Designing a minibinder against a Nocardioides cupin protein

A tryptophan, with a lysine and a tyrosine close by, marks the site on this target, the (S)-ureidoglycine aminohydrolase cupin domain-containing protein from Nocardioides. The binder is an 82-residue miniprotein. All structures and changes in binding described here come from a computer model's assessment of predicted interfaces, and none is measured.

Target sequence, possibly one domain of the protein: MARQPTILEPVCTRGTPETQGDTPVNTAHFDDVAWPEAEPIADERVVSGSPQANTVVLYKDEHSELGLWQISPGEFTTVHQGYVESVTIASGRGRLVHDDGTVIELGPGSVAVLEEGWAGRWVVEETIVKSYAVITVGA

Starting binder: GKLVKNLKLNIYHEKELSHEEVKEVFEELVKAKGLKPGKYNLLTLYYIDEETGEEKKKRYLVVYDPKTGKVKAIYNADKPQH

Computed backbone of the complex, before any changes:
Amino acid sequence: MARQPTILEPVCTRGTPETQGDTPVNTAHFDDVAWPEAEPIADERVVSGSPQANTVVLYKDEHSELGLWQISPGEFTTVHQGYVESVTIASGRGRLVHDDGTVIELGPGSVAVLEEGWAGRWVVEETIVKSYAVITVGA
Amino acid sequence: GKLVKNLKLNIYHEKELSHEEVKEVFEELVKAKGLKPGKYNLLTLYYIDEETGEEKKKRYLVVYDPKTGKVKAIYNADKPQH
């Protein structure tokens, strides 16, 4: 009995920014992002190098996260359990390698959708900056 | 071949579990119930928030090593893993 239909509230607070006490600002320019301190990719994910990541979240609610991400050179694993991600590469170079061996080459202007369940690794050759949208799916 | 990573479990508990407790539950289910988890597993825990009485859920990404039978890591799956 418990399965409720998944109904999005069309005028719910989801479209209302909740991140600020003053005027919310959900914009950025890739060339002047105020990156926070970089954090290393967790050791168990690292295949090679010492990749460091910076994240700026522009919008977040219970179902989605939209923002910017910067990653320095290195190779590390990633998995997309429970969400789909749209990736737009603003700068940098590298590739995504799926666990099945499929390769997505990445450079400025690349757009990729990593569907729920996607698992593989980033291979970052030149620091990558991406705009991302993550939407939770399934249960 | 195909990537085997789609074990999805829904677990109901009286309260939110710590990561260590989640690890213990997962490993017990593998041993006692004969589950065949993949390397990456989505675990959803449902519980009742003691303050509000509302049902809540929290999702975990459980990284499992089939060779050792042990959980290697647990990540908050309600956050993206870039």

At the start, the binder's last residue, His82, lies against target Trp69, Lys130 and Tyr132 and hydrogen-bonds to that lysine. Binder Pro80 and Gln81 add contacts nearby, while the binder's strands reach target Glu44, Val79, Gln81 and Glu116. Every substitution below is made in the binder, starting from the best design so far, called the incumbent.

What happens when Lys5 to Met, Lys8 to Thr, Leu42 to Pro and His82 to Arg are combined? The design is a poorer predicted binder. In the incumbent, Lys8 forms a salt bridge with target Glu116, Leu42 rests on target Gln81 and His82 sits by target Lys130. Proline can disrupt a strand and arginine could repel that lysine, but the model cannot place this design reliably, so neither idea can be checked.

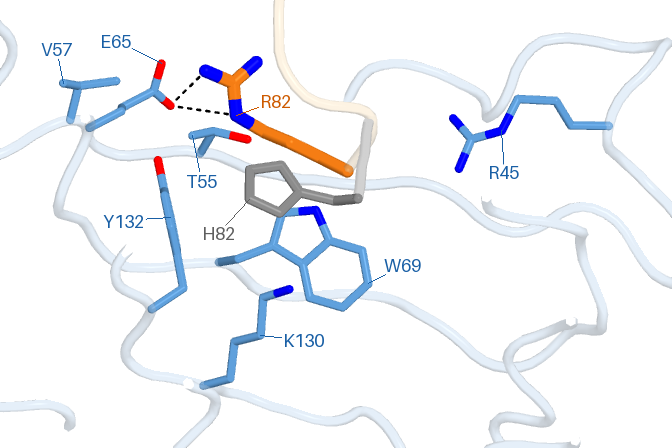
Binder His82 (gray, the old side chain) to Arg (orange, the new one), with target residues including Trp69, Lys130 and Tyr132 in blue. These views use one predicted model apiece and draw its polar contacts as dashes; some don't hold up in repeat predictions, and the text doesn't count them.

How does a design with Leu61 to Lys, Lys79 to Glu and Gln81 to Leu fare? The modelled interaction gets weaker, and no dependable pose emerges. Lysine puts a charge where Leu61 meets target Val79 and Gln81. Leucine cannot make the side-chain hydrogen bond from binder Gln81 to the backbone of target Val79. Either could matter, whereas Lys79 only grazes target Lys60.

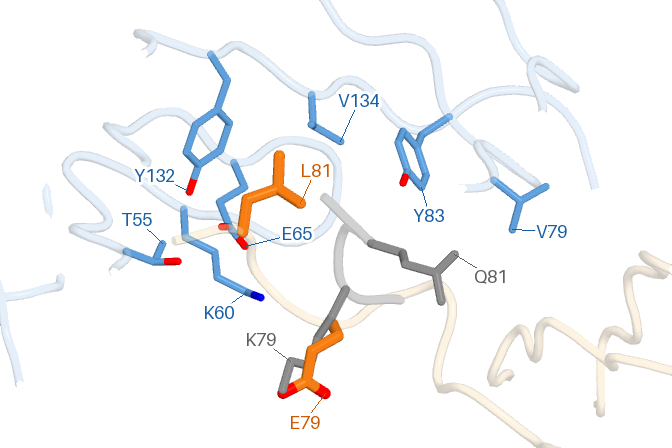
Binder Gln81 to Leu and Lys79 to Glu, laid onto the earlier pose, with target Lys60, Val79 and Tyr83.

What does Gln81 to Arg do alone? It is predicted to be neutral, and the incumbent stays. The pose shifts, hydrogen bonds to target Thr78 and Val79 disappear, and the new positive charge sits near target Arg45. Yet the residue's backbone bonds to target Arg45 and Tyr83, which suggests that the main chain does much of the work here.

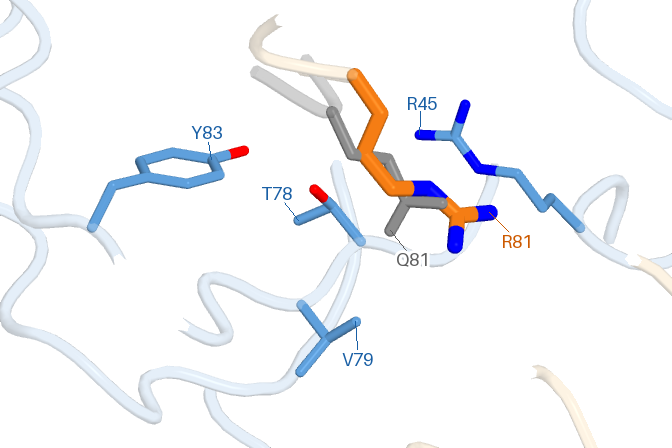
Binder Gln81 to Arg, with target Arg45, Thr78, Val79 and Tyr83.

What follows from Leu3 to Phe, Lys79 to Leu, Pro80 to Trp and His82 to Arg? The set is predicted to be deleterious, and the binder's placement is uncertain. Leu3 and Lys79 have little or no target contact to lose. Tryptophan may be too bulky where Pro80 meets target Glu65 and Val134, but the histidine is also gone, so the cause is unresolved.

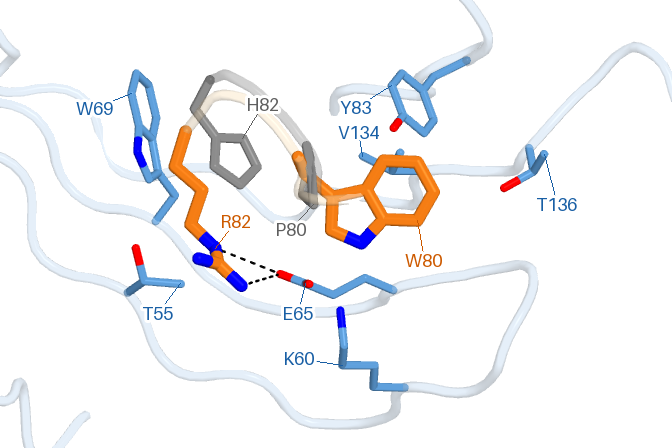
Binder His82 to Arg and Pro80 to Trp, with target Glu65, Trp69, Tyr83 and Val134.

What about Lys5 to Ala, Lys8 to Pro, Tyr46 to Arg and Leu61 to Gln? The result is a poorer predicted binder with no trustworthy pose. Lys5 and Tyr46 lack steady target contacts. Proline, however, removes the charge that pairs with target Glu116 and may distort a strand, while glutamine makes the contact with target Val79 more polar.

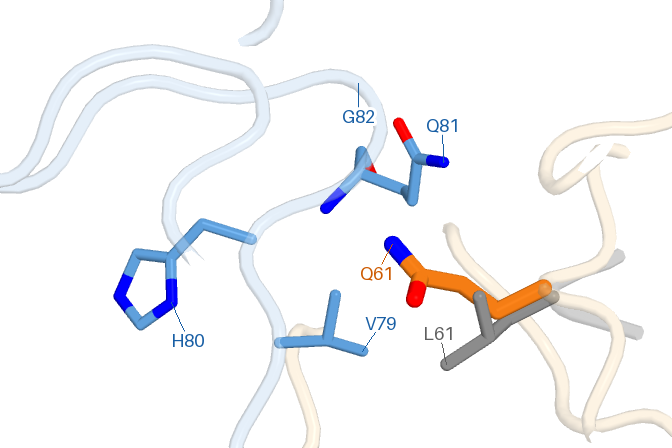
Binder Leu61 to Gln, laid onto the earlier pose, with target Val79, His80 and Gln81.

What is the effect of Ala73 to Arg? The modelled interaction gets stronger. Alanine scarcely reaches target Glu44, while the long, positive arginine lies against it and forms a salt bridge. The pose also shifts, giving binder His82 a backbone hydrogen bond to target Trp122. Added reach and complementary charge probably both help, and this design becomes the incumbent.

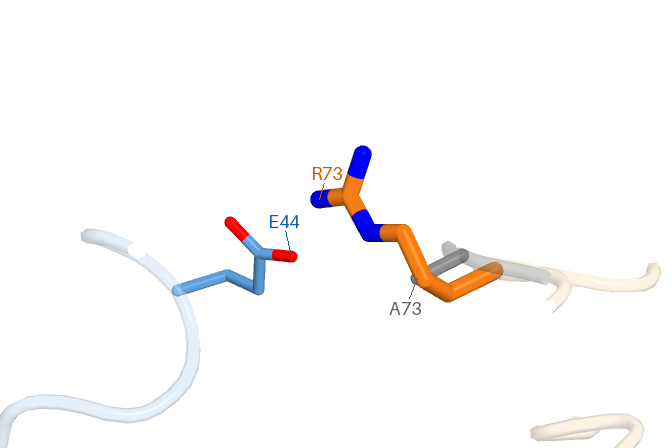
Binder Ala73 to Arg, with target Glu44.

Does Lys79 to Val change anything? It is predicted to be harmless but brings no gain, so it is not kept. Neither side chain holds a steady target contact in this pose, which likely explains the indifference.

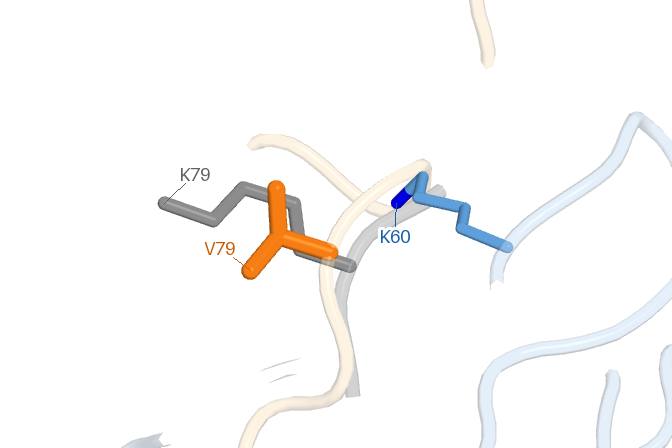
Binder Lys79 to Val, with target Lys60.

How do Val4 to Glu, Ala77 to Leu and Gln81 to Asn perform together? They give a better predicted binder, and all are carried forward. Leucine nestles against target Gln81, which alanine only brushes. Asn81 gives up the hydrogen bond to target Val79 but bonds through its backbone to target Arg45 and Tyr83. Position 4 stays off the interface.

The pose moves, bringing binder Leu3 onto target Gly117 and binder Lys5 onto target Gln81, while binder Arg73 and Tyr75 lose their salt bridge and hydrogen bond to target Glu44. No single substitution can be credited.

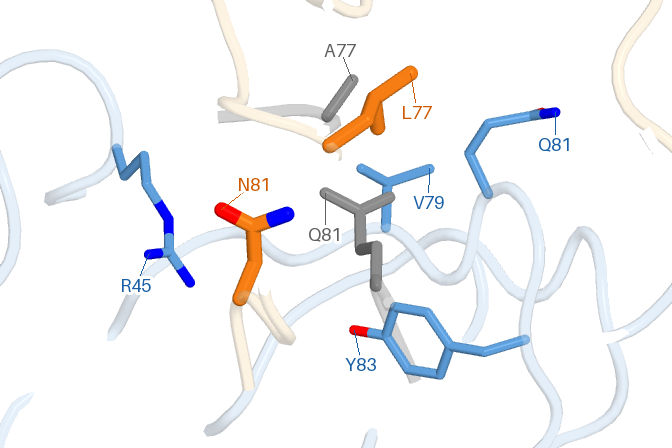
Binder Gln81 to Asn and Ala77 to Leu, with the old binder laid onto the new pose, near target Arg45, Val79, Gln81 and Tyr83.

What comes of His13 to Gln, Glu21 to Thr, Tyr46 to Ile and His82 to Tyr? The modelled interaction gets much weaker, with no convincing pose. Of these positions, only 82 has steady target contacts. Tyrosine is aromatic but larger than histidine and lacks its ring nitrogens, so it may fit poorly among target Trp69, Lys130 and Tyr132. The other changes could also disturb the binder's fold.

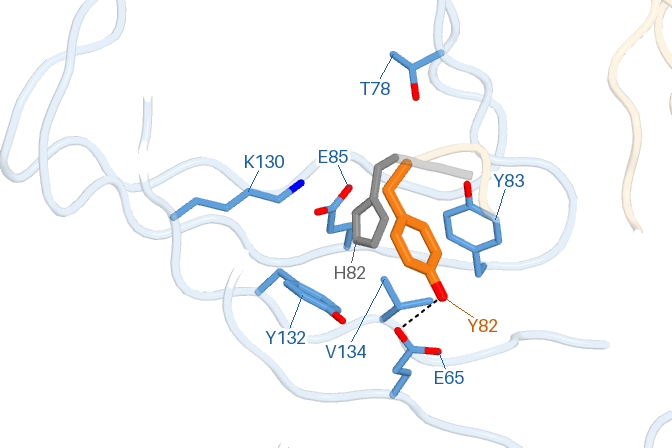
Binder His82 to Tyr, with target Tyr83, Glu85, Lys130 and Tyr132.

How does the model judge His13 to Ser, Ala32 to Val, Ile74 to Val and Tyr75 to Glu? The combination is predicted to be harmful. The Tyr75 ring covers target Arg45, Thr78 and Val79, and the residue hydrogen-bonds to target Thr77; glutamate merely skims the arginine. Position 74 loses its backbone bond to target Glu44, and positions 13 and 32 remain out of contact. The shifted pose restores the salt bridge from binder Lys8 to target Glu116, apparently without making up for the losses.

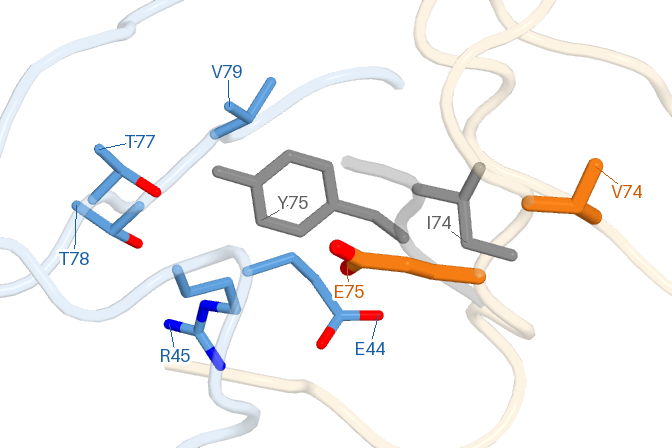
Binder Tyr75 to Glu and Ile74 to Val, with target Glu44, Arg45, Thr77, Thr78 and Val79.

What does Leu3 to Lys do by itself? It makes a poorer predicted binder. Leucine rests on target Gly117, but lysine finds no steady partner. Binder Lys5 also lets go of target Gln81, and binder His19 of target Glu44. In this setting the substitution seems to loosen the binder's N-terminal segment.

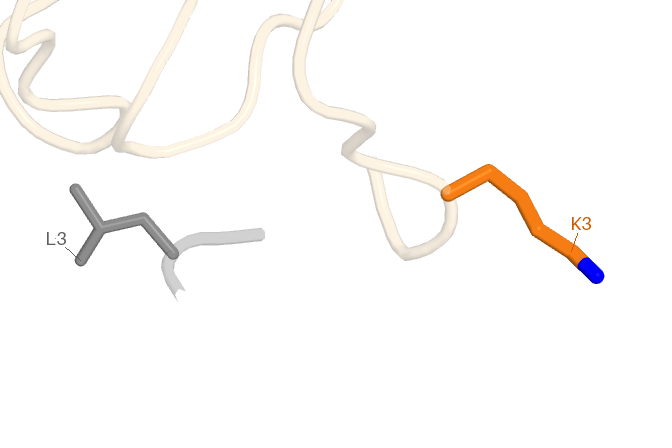
Binder Leu3 to Lys, with the old binder laid onto the new pose and no target residue in view.

What if Leu3 to Lys comes with Lys5 to Ile, Ile74 to Met and Pro80 to Ile? The set is predicted to be beneficial and becomes the incumbent. Lys3 now lies along target Gln81, Gly117 and Ala119, hydrogen-bonding to target Gln81 and the backbone of target His80, and pairing main chains with target Gly117. Ile5 largely withdraws from target Gln81. Met74 keeps the backbone bond to target Glu44, and Ile80 adds target Tyr83 to proline's contacts. Elsewhere, binder Gly1, Lys2 and Lys39 engage target His98, Gly117 and Asp99, respectively.

The value of Lys3 thus depends on its context. Removing Lys5 may free target Gln81 for it, though no design isolates that idea.

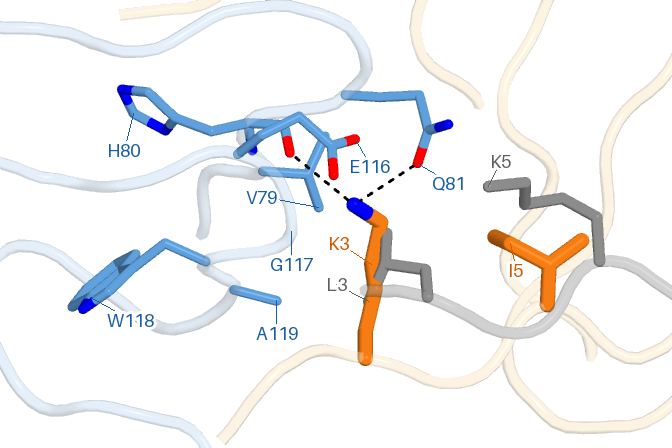
Binder Leu3 to Lys and Lys5 to Ile, with target His80, Gln81, Gly117 and Ala119.

Where do Lys39 to Arg, Leu61 to Met and Lys72 to Arg lead? The modelled interaction is essentially unchanged, and the incumbent stands. Each substitution preserves both chemistry and contacts: Arg39 still pairs with target Asp99, Met61 still meets target Val79 and Gln81, and position 72 remains at the fringe of target Glu44.

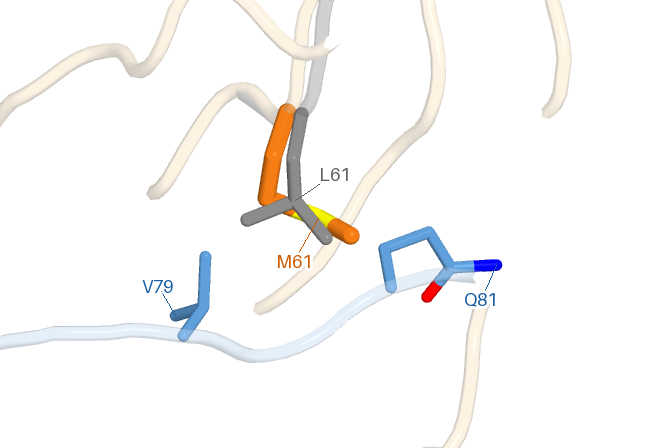
Binder Leu61 to Met, with target Val79 and Gln81.

What is the consequence of Lys2 to Glu? It is predicted to be deleterious. Lysine forms a salt bridge with target Glu116 and touches target Gly117. Glutamate loses both, settling against target His98 near the like charge of target Asp100. This acidic patch appears to prefer a positive partner.

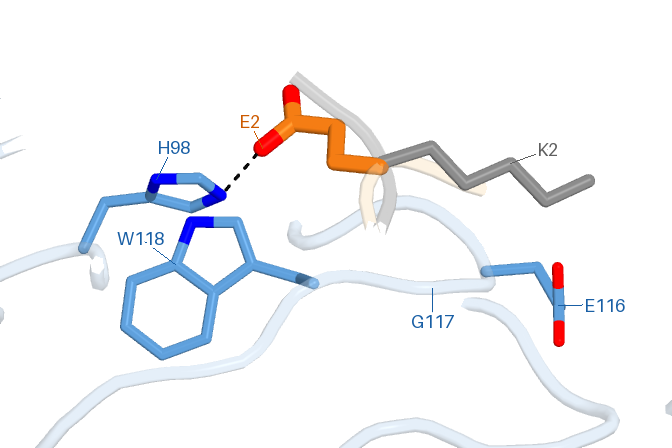
Binder Lys2 to Glu, with target His98, Glu116 and Gly117.

And His19 to Ser? The modelled interaction gets weaker. From the binder's helix, histidine hydrogen-bonds to target Glu44, while serine makes no steady contact. Serine is also polar, but probably too short to span the gap.

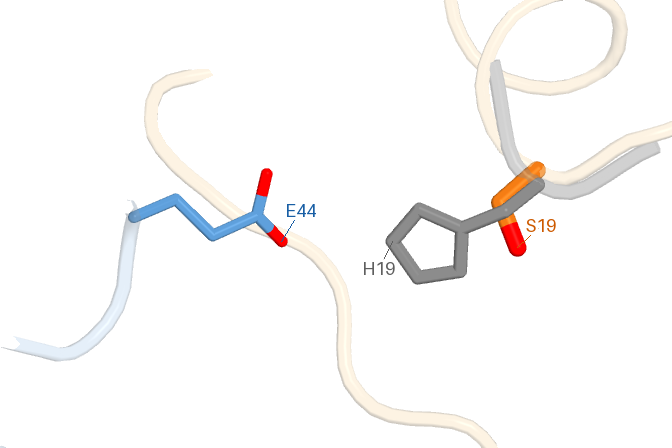
Binder His19 to Ser, with target Glu44.

What results from Gly1 to Leu, Lys23 to Tyr and His82 to Ile? This is a far poorer predicted binder, which the model cannot position with confidence. Gly1 bonds through its backbone to target His98, and Lys23 forms a salt bridge with target Glu44 that tyrosine cannot supply. Isoleucine has neither a flat ring to offer target Trp69 nor a side-chain hydrogen bond for target Lys130. The loss may have several sources.

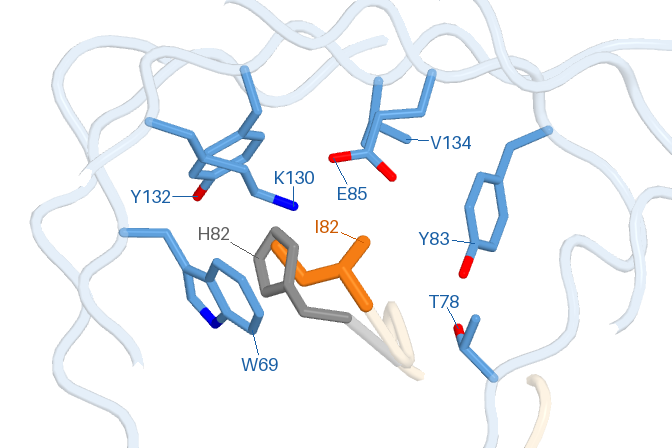
Binder His82 to Ile, with target Trp69, Lys130 and Tyr132.

How do Lys3 to Leu, His19 to Ser, Lys57 to Glu and Tyr75 to Phe compare with the incumbent? Together they are predicted to be harmful. Leu3 still touches target Gln81 and Gly117 but loses lysine's hydrogen bonds. Phe75 keeps the ring contacts without the bond to target Thr77, and position 57 stays clear of the target. Ser19 again misses target Glu44; since it is unfavorable alone, the others' share is unknown.

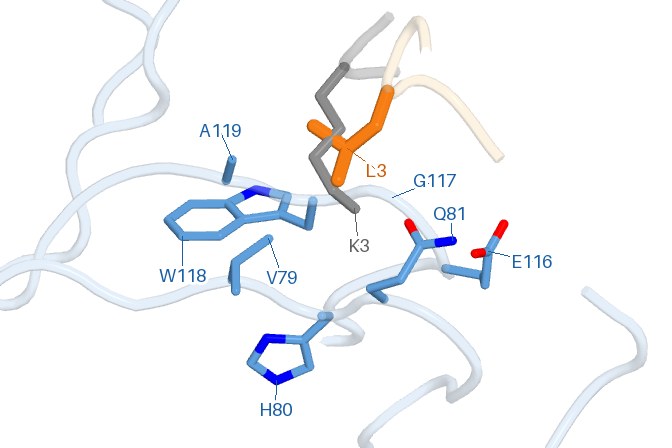
Binder Lys3 to Leu, with target His80, Gln81, Gly117 and Ala119.

The best design overall, a far better predicted binder than the start and with a confidently modelled interface, carries Leu3 to Lys, Val4 to Glu, Lys5 to Ile, Ala73 to Arg, Ile74 to Met, Ala77 to Leu, Pro80 to Ile and Gln81 to Asn.

Final binder: GKKEINLKLNIYHEKELSHEEVKEVFEELVKAKGLKPGKYNLLTLYYIDEETGEEKKKRYLVVYDPKTGKVKRMYNLDKINH

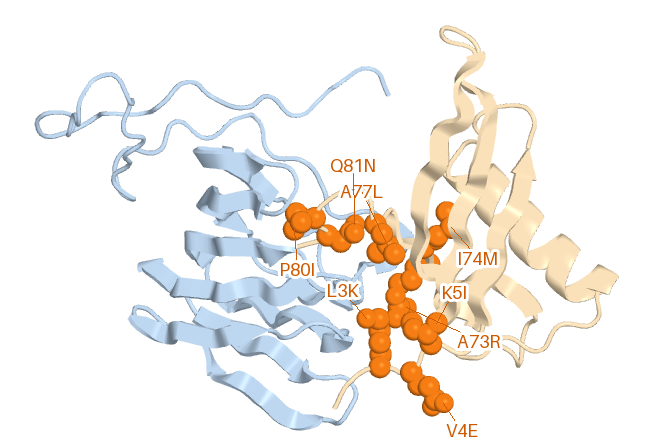
The whole final complex, with the target pale blue, the binder pale orange and side chains that differ from the start as orange spheres.

For this target, the predictions favor keeping binder His82 against target Trp69, Lys130 and Tyr132. Every design replacing it loses a reliable pose, although each also carries other substitutions. Beside it, position 81 accepts several polar side chains while bonding through its backbone, and Ile80 suits the surface around target Tyr83 and Val134.

The predictions also favor long, positive or hydrogen-bonding side chains facing the target's acids: binder His19, Lys23 and Arg73 around target Glu44, binder Lys2 at target Glu116, and binder Lys39 at target Asp99. Target Val79 and Gln81 are covered by binder Tyr75 and the leucines at 42, 61 and 77. Binder Lys3 contributes hydrogen bonds when its surroundings let it reach the target.

The clearest things to avoid are an acid at binder position 2, a short side chain at 19, and introducing Lys3 on its own. On weaker evidence from combined substitutions, the predictions also disfavor prolines in the binder's strands, polar residues at 61 and loss of the ring at 75.